User: The target is a DUF3088 domain-containing protein from Bacteroidota: MIQLFLLNPDFIDPKADKNGTVYYCPDCAIIEGILSYYPELRKELDIVYVDFETPRTGIVALIGEENQGSPVVIISKEETHNVDVSYFTAYGDVLFINSTTLIAKFLSEKYNVGLMHP
The starting design is a 74-residue minibinder: GLVPADDRLSEAERRQVFQLLEYYVRFRKRARREGGAAARSFRAFKRRFRDIMRKYWDRLTPAQRAEALALLAQ

Computed backbone of the complex, before any changes:
């Protein structure tokens, strides 16, 4: 099963400001836009929403503390049948992509949906 | 409860721990349903899940531990 981790929107970031400004993650918004254009993708993915604050324990459990960036696509090495993983990063028993551009490419190529315009 | 205030989880930490518990339960259900590669994937994940839960377990209150055990019993 292919997992996609996304940040919940509407978070506060004290490192950005002390005024309680509400943010969303722009990279996660790009992936949400793809899912909005091609809603059938939601059936193909195990989509997991996590809070902004670290530790992002679900991500840490799969790819470690150093790779908590979101969005991220994760697949088990045991579940790579019919998946091109040539550009994934290895971490123990799993493979992951944490680049928004590569995630979009992966979704387009795997599921035959539109490509991100250059 | 019996957890000193300076050892308690922050609200953010508590939410993240329970999100992990919910993810674990969902992954276990898939592994039981599908067997094979899914079951092998779950066993590898379970080891890391246990390591993370050891870091947080003693910082949960008795009520939070009861809630966690109820989730794990599903």
Where does it sit?

Expert: The binder's first helix runs along the target's strand residues Phe5, Asp46 and Val48 and the stretch from Asp51 to Thr57. Its second helix faces the target's Ala61, Leu62 and acidic loops bearing Glu78, Glu79 and Asp93. Every structure and binding effect here is a computed estimate, plausible but unmeasured.

User: What does p.Arg15Tyr + p.Gln16Lys do to the binder?

Expert: It scores far below the starting design, and no reliable pose emerges. In the first helix, Arg15 forms salt bridges with target Asp51 and Glu53, while Gln16 hydrogen-bonds to their backbone. Disturbing either could be responsible.

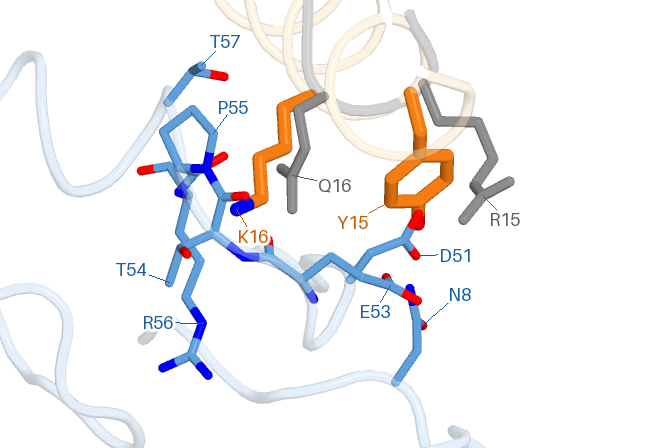
p.Arg15Tyr + p.Gln16Lys laid onto the earlier pose near target Asp51 and Glu53, with old side chains gray, new ones orange and target residues blue. These views use one predicted model apiece and draw its polar contacts as dashes; the text goes by what most predictions agree on, which may be fewer bonds.

User: And p.Leu20Gln?

Expert: Predicted affinity is much lower, with the binder's placement uncertain. Leu20 rests against target Thr57, and a polar amide probably suits that contact less than a hydrocarbon does.

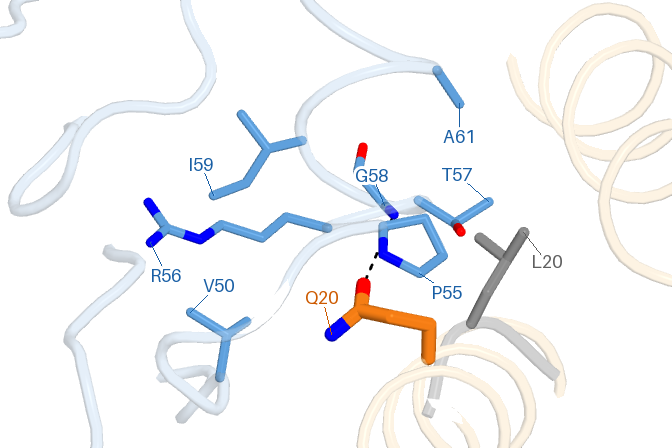
p.Leu20Gln near target Thr57 and Gly58.

User: What about p.Phe27Tyr?

Expert: That is a predicted gain, and it becomes the current lead. Phe27 has no consistent partner, and tyrosine only grazes target Gln3 and Glu79. Its hydroxyl may suit these polar neighbours. Elsewhere, binder Gln19 and Arg26 gain hydrogen bonds to the target's backbone while other contacts lapse, so the cause is unclear.

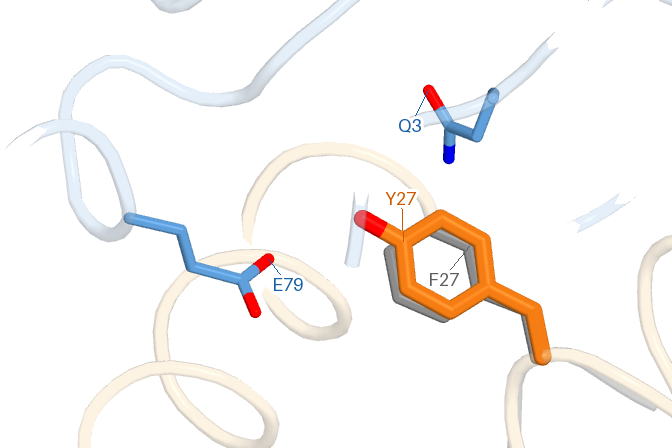
p.Phe27Tyr beside target Gln3 and Glu79.

User: How does p.Tyr27Ile + p.Ala38Lys compare?

Expert: It brings a large predicted loss and no dependable pose. Both original residues only brush target Glu79, with Tyr27 also near Gln3, and such faint contacts do not explain the drop.

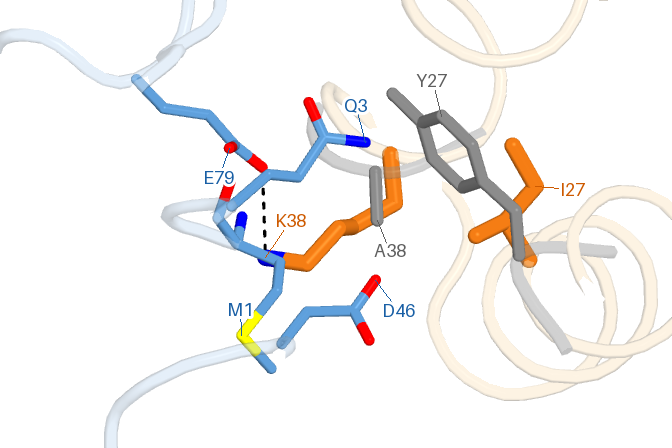
p.Tyr27Ile + p.Ala38Lys near target Gln3 and Glu79.

User: What happens with p.Glu13Asp?

Expert: Predicted affinity is essentially unchanged, so the lead stays. Glutamate skims target Pro55, and the shorter aspartate skims Thr54 and Pro55, suggesting a peripheral position. Binder Arg15 loses its salt bridge to target Glu53 at no evident cost.

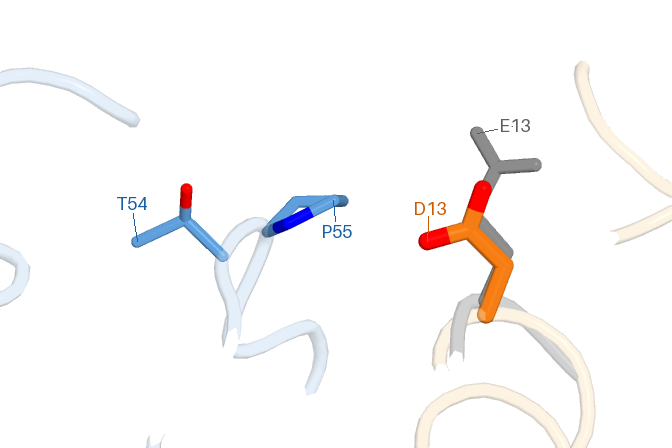
p.Glu13Asp beside target Thr54 and Pro55.

User: And p.Gln16Phe + p.Tyr23Lys?

Expert: The pair scores well below the current lead, without a trustworthy pose. Phenylalanine cannot make Gln16's side-chain hydrogen bonds, and lysine brings a charge to where Tyr23 covers the target's hydrophobic Phe5 and Val48. Either could hurt.

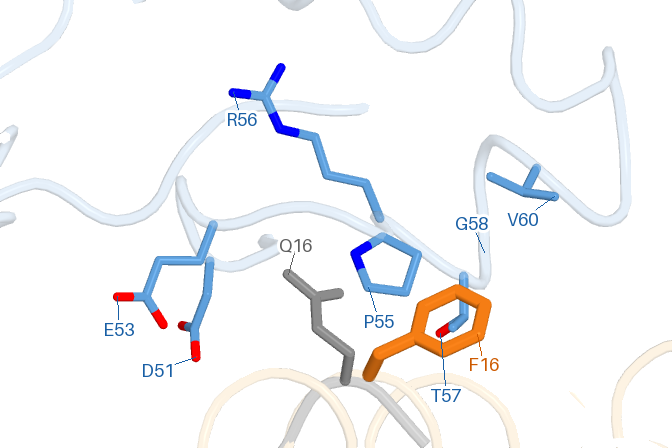
p.Gln16Phe laid onto the earlier pose near target Asp51, Glu53 and Thr57.

User: In the second helix, what does p.Arg40Phe do?

Expert: The predicted loss is large. Arg40 lies along target Glu78 and pairs with its charge, whereas phenylalanine leaves that partner and hardly reaches target Asp93. An aromatic ring seems poorly matched to this acidic patch, and binder Ala12 and Gln16 shed contacts too.

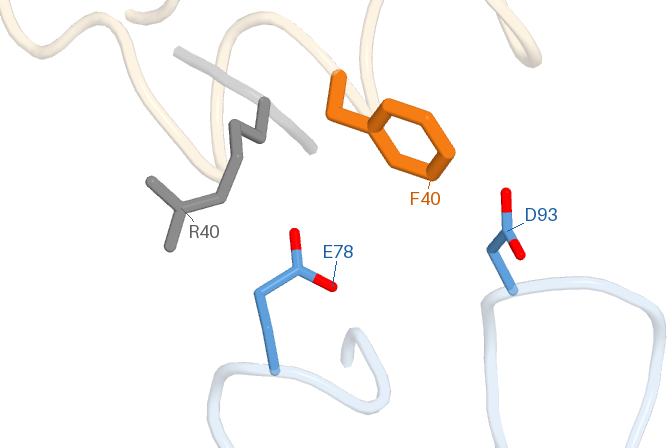
p.Arg40Phe with target Glu78 and Asp93.

User: What about p.Arg26Lys + p.Phe45Tyr?

Expert: Predicted affinity is lower. Lys26 keeps the salt bridge to target Asp46 but lacks arginine's hydrogen bond to the backbone of target Ile47. Tyr45 still meets target Leu62, bringing a hydroxyl to a hydrophobic contact. Their effects cannot be separated.

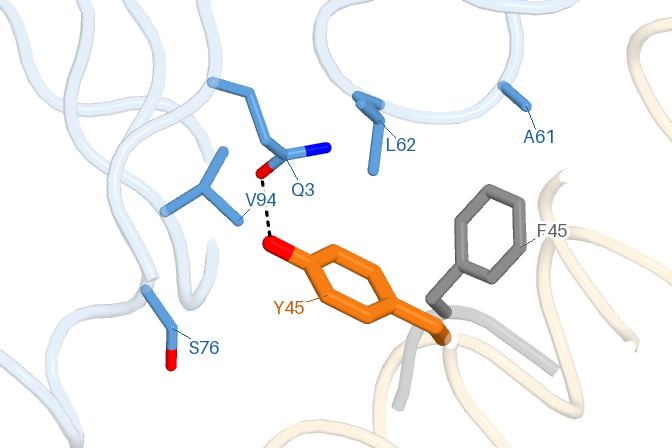
p.Phe45Tyr near target Ala61 and Leu62.

User: How does p.Arg48Tyr fare?

Expert: It scores far below the lead, and the model cannot settle on a pose. Arg48 lies over target Ala61 and Leu62, hydrogen-bonds to the backbone there and forms a salt bridge with target Asp93. A large, rigid ring may not fit where that flexible chain does.

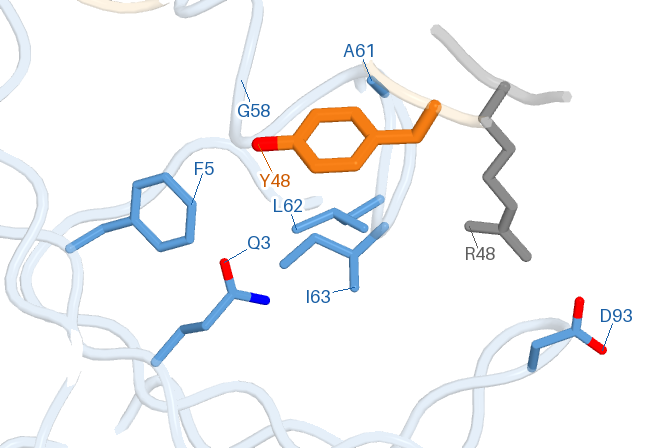
p.Arg48Tyr near target Ala61, Leu62 and Asp93.

User: And p.Gln16Lys by itself?

Expert: Alone, it gives a large predicted loss. Lysine still reaches the backbone of target Glu53 and lies along Thr54 and Pro55, but Gln16's hydrogen bond to the Asp51 backbone is gone. This loop appears to prefer a neutral amide, which both donates and accepts hydrogen bonds, despite the acids nearby. The edit could account for the earlier drop with p.Arg15Tyr.

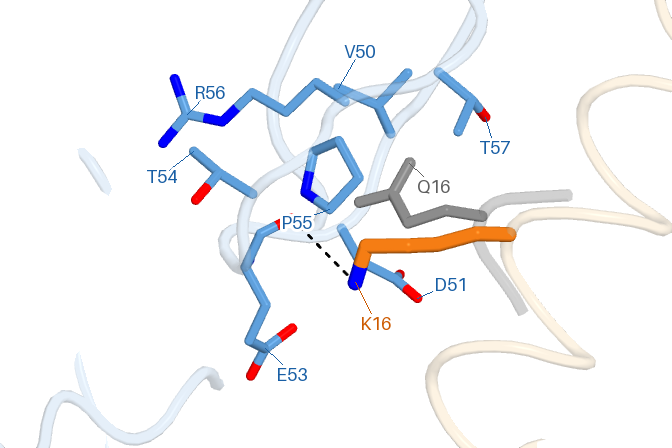
p.Gln16Lys beside target Asp51, Glu53, Thr54 and Pro55.

User: What does p.Gln16Ile + p.Tyr23Phe give?

Expert: Much lower predicted affinity, and no convincing placement. Isoleucine removes the amide at 16, and phenylalanine removes the hydroxyl linking Tyr23 to target Gln3. Position 16 is the likelier culprit given the lysine result, though neither edit is isolated.

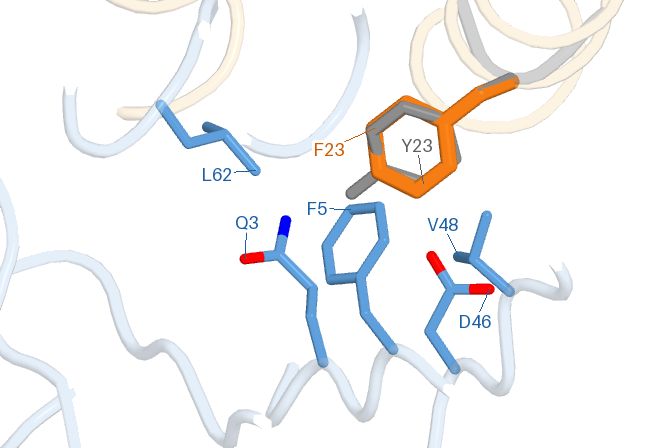
p.Tyr23Phe laid onto the earlier pose near target Gln3, Phe5 and Val48.

User: What about p.Tyr23Met?

Expert: It scores above the current lead and replaces it. Methionine gives up tyrosine's contacts with target Gln3 and Val48, keeps Phe5 and reaches Gly58. A flexible hydrophobic chain may fit this surface better, and the hydroxyl looks dispensable. Binder Gln19 also shifts from target Asp51 to Val48 and the Tyr49 backbone, while binder Tyr27 meets target Met1.

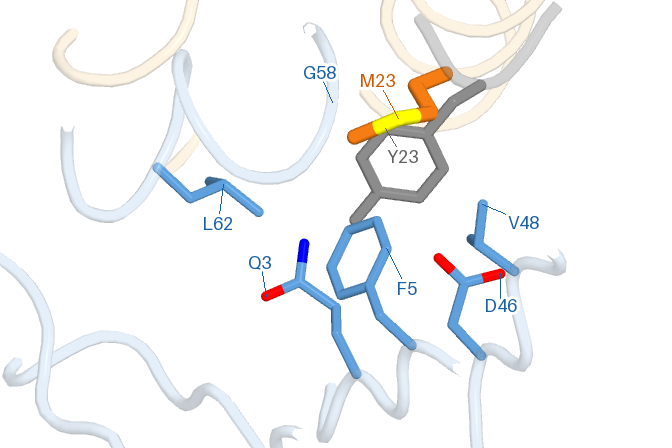
p.Tyr23Met near target Phe5, Val48 and Gly58.

User: And p.Gln16Asn?

Expert: It scores about level, and the lead keeps Gln16. Asparagine hydrogen-bonds to the backbone of target Glu53 and Pro55 instead of Asp51 and Glu53, and the main-chain bond to Thr57 survives. Having an amide seems to matter more than its exact reach.

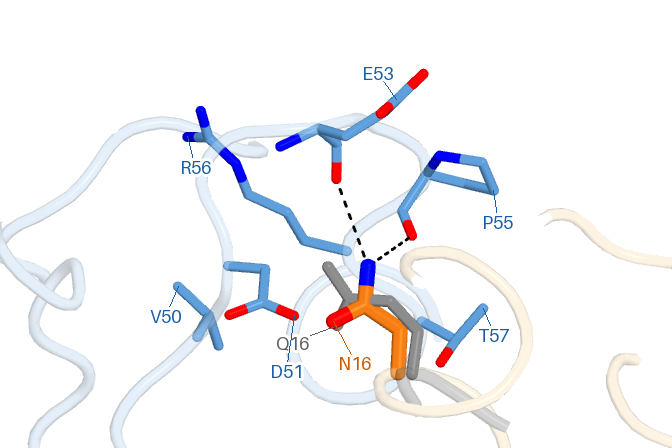
p.Gln16Asn with target Asp51, Glu53, Pro55 and Thr57.

User: How does p.Arg48His do?

Expert: There is no clear predicted change, so it is not adopted. Histidine touches only target Ala61, giving up the backbone hydrogen bond, Leu62 and the Asp93 salt bridge. Binder Arg47 pairs with Asp93 instead, which may compensate.

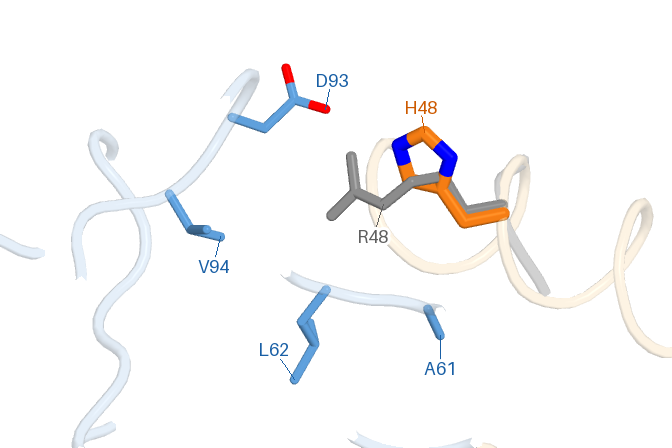
p.Arg48His near target Ala61, Leu62 and Asp93.

User: What about p.Arg40Ala + p.Arg48Leu?

Expert: Together they bring a large predicted loss. Ala40 still touches target Glu78, and Leu48 target Ala61 and Leu62, but both salt bridges and the backbone hydrogen bond vanish. Binder Arg47 again takes up target Asp93. Since His48 is tolerated, suspicion falls on Ala40, although a nonpolar residue at 48 may also cost.

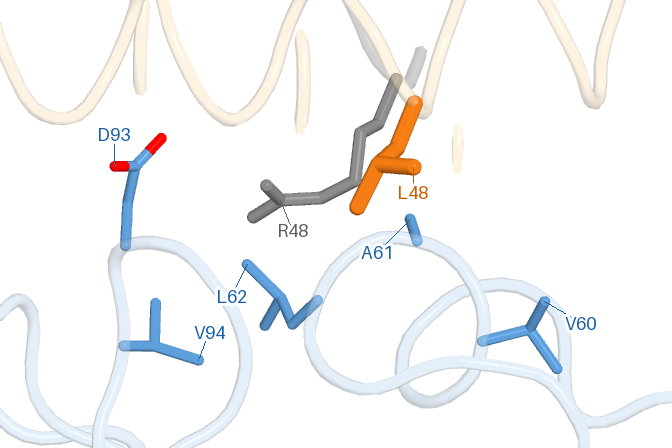
p.Arg48Leu near target Ala61, Leu62 and Asp93.

User: And p.Arg40Glu?

Expert: Predicted affinity is lower. Glutamate stays against target Glu78, turning an attractive charge pair into a presumably repulsive one. The drop is smaller than with phenylalanine, perhaps because some contact with Glu78 remains.

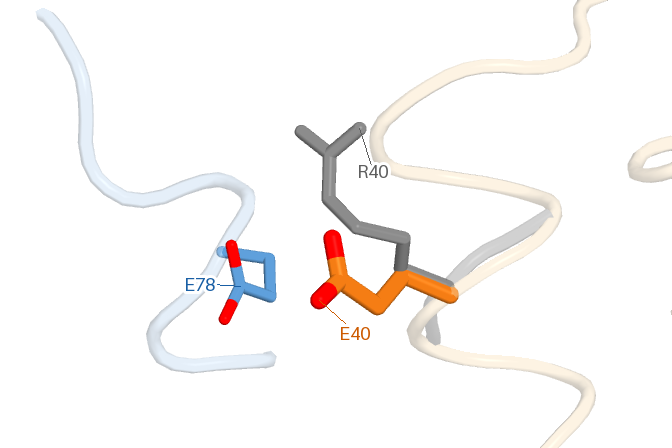
p.Arg40Glu beside target Glu78.

User: What does p.Ala44Tyr + p.Arg48Asn do?

Expert: It gives a predicted gain, and both edits join the current lead. Ala44 touches only target Asp93, whereas tyrosine spreads across Leu62, Gly92, Asp93 and Val94 and hydrogen-bonds to the Leu62 backbone. Asn48 drops the salt bridge but keeps the hydrogen bond to the target's Ala61 backbone. The smaller residue may leave room for the ring, though the credit belongs to the pair.

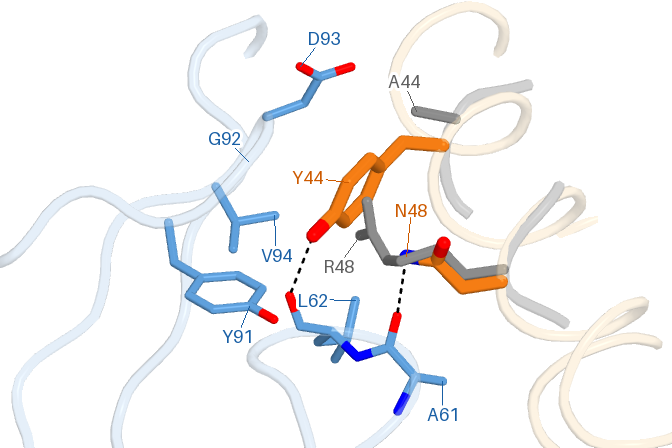
p.Ala44Tyr + p.Arg48Asn with target Ala61, Leu62, Gly92, Asp93 and Val94.

User: How about p.Ala12Lys + p.Tyr44Leu?

Expert: That design scores far below the lead. Lys12 adds a salt bridge to the existing contact with target Glu53, but Leu44 retains only target Asp93, losing tyrosine's hydrogen bond and broad coverage. That shrinkage is the likely cause, though lysine cannot be cleared.

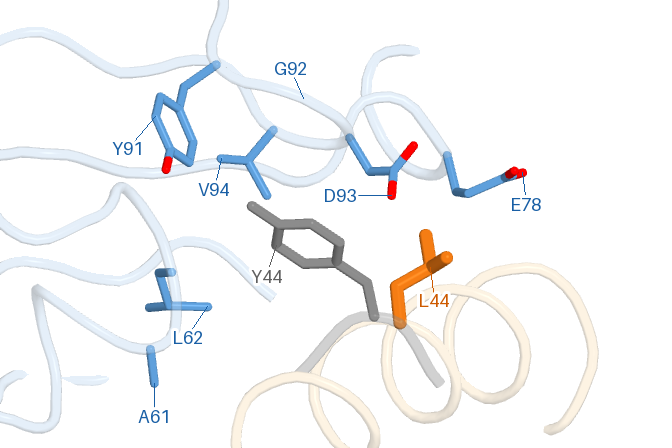
p.Tyr44Leu near target Leu62, Gly92, Asp93 and Val94.

User: And p.Ser41Phe?

Expert: Predicted affinity holds about steady, so Ser41 stays. Serine's hydrogen bonds to target Ser76 and Glu79 give way to ring contacts with Leu62, Ser76 and Val94, while binder Tyr27 loses its hydrogen bonds to target Gln3 and Asp46. Added packing seems to offset the lost polar contacts.

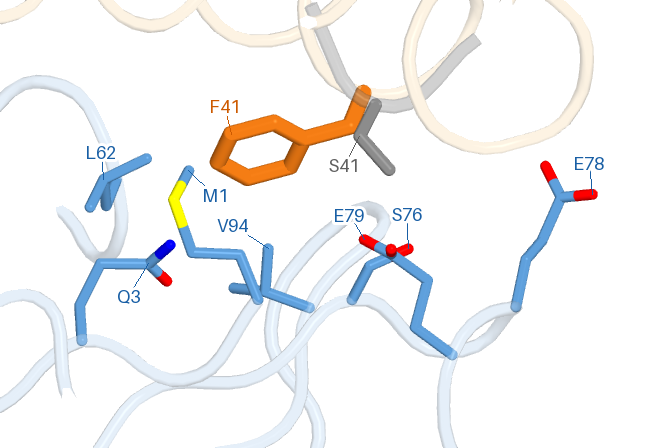
p.Ser41Phe near target Leu62, Ser76, Glu79 and Val94.

User: Which design comes out best, and what does this target want?

Expert: The best carries p.Tyr23Met + p.Phe27Tyr + p.Ala44Tyr + p.Arg48Asn, with a confidently modelled interface and a large predicted gain over the start: GLVPADDRLSEAERRQVFQLLEMYVRYRKRARREGGAAARSFRYFKRNFRDIMRKYWDRLTPAQRAEALALLAQ

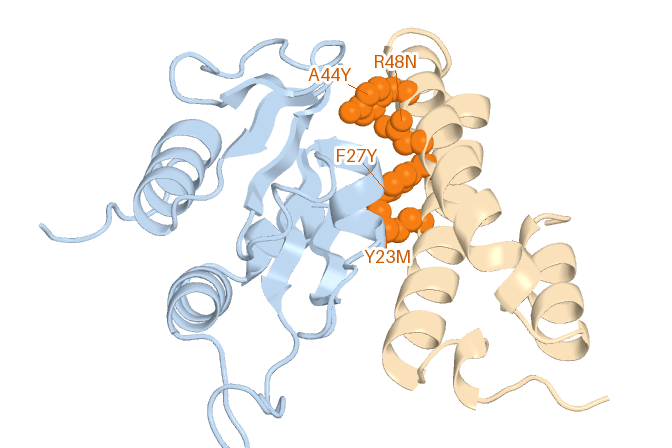
The final complex, with the target pale blue, the binder pale orange and side chains that differ from the start as orange spheres.

On the binder's first helix, the predictions favor an amide at 16 for the backbone around target Glu53, leucine at 20 against Thr57, methionine at 23 over Phe5 and Gly58, and tyrosine at 27 by Met1, Gln3 and Asp46. On the second, they favor arginine at 40 for target Glu78, and tyrosine at 44 across Leu62 and Gly92 to Val94, accompanied by asparagine at 48 for the Ala61 backbone.

Binder Phe45 and Ile52 cover the hydrophobic patch around target Ala61, while binder Arg15, Arg26, Arg30 and Lys55 pair with target Asp51, Asp46, Glu79 and Glu65, though none of these six is changed alone. Binder positions 13 and 41 tolerate the replacements tried.

The predictions argue against lysine at 16, glutamine at 20, phenylalanine or glutamate at 40 and tyrosine at 48. Hydrophobic residues at 16 and leucine at 44 also look unfavorable, but only on the evidence of paired edits.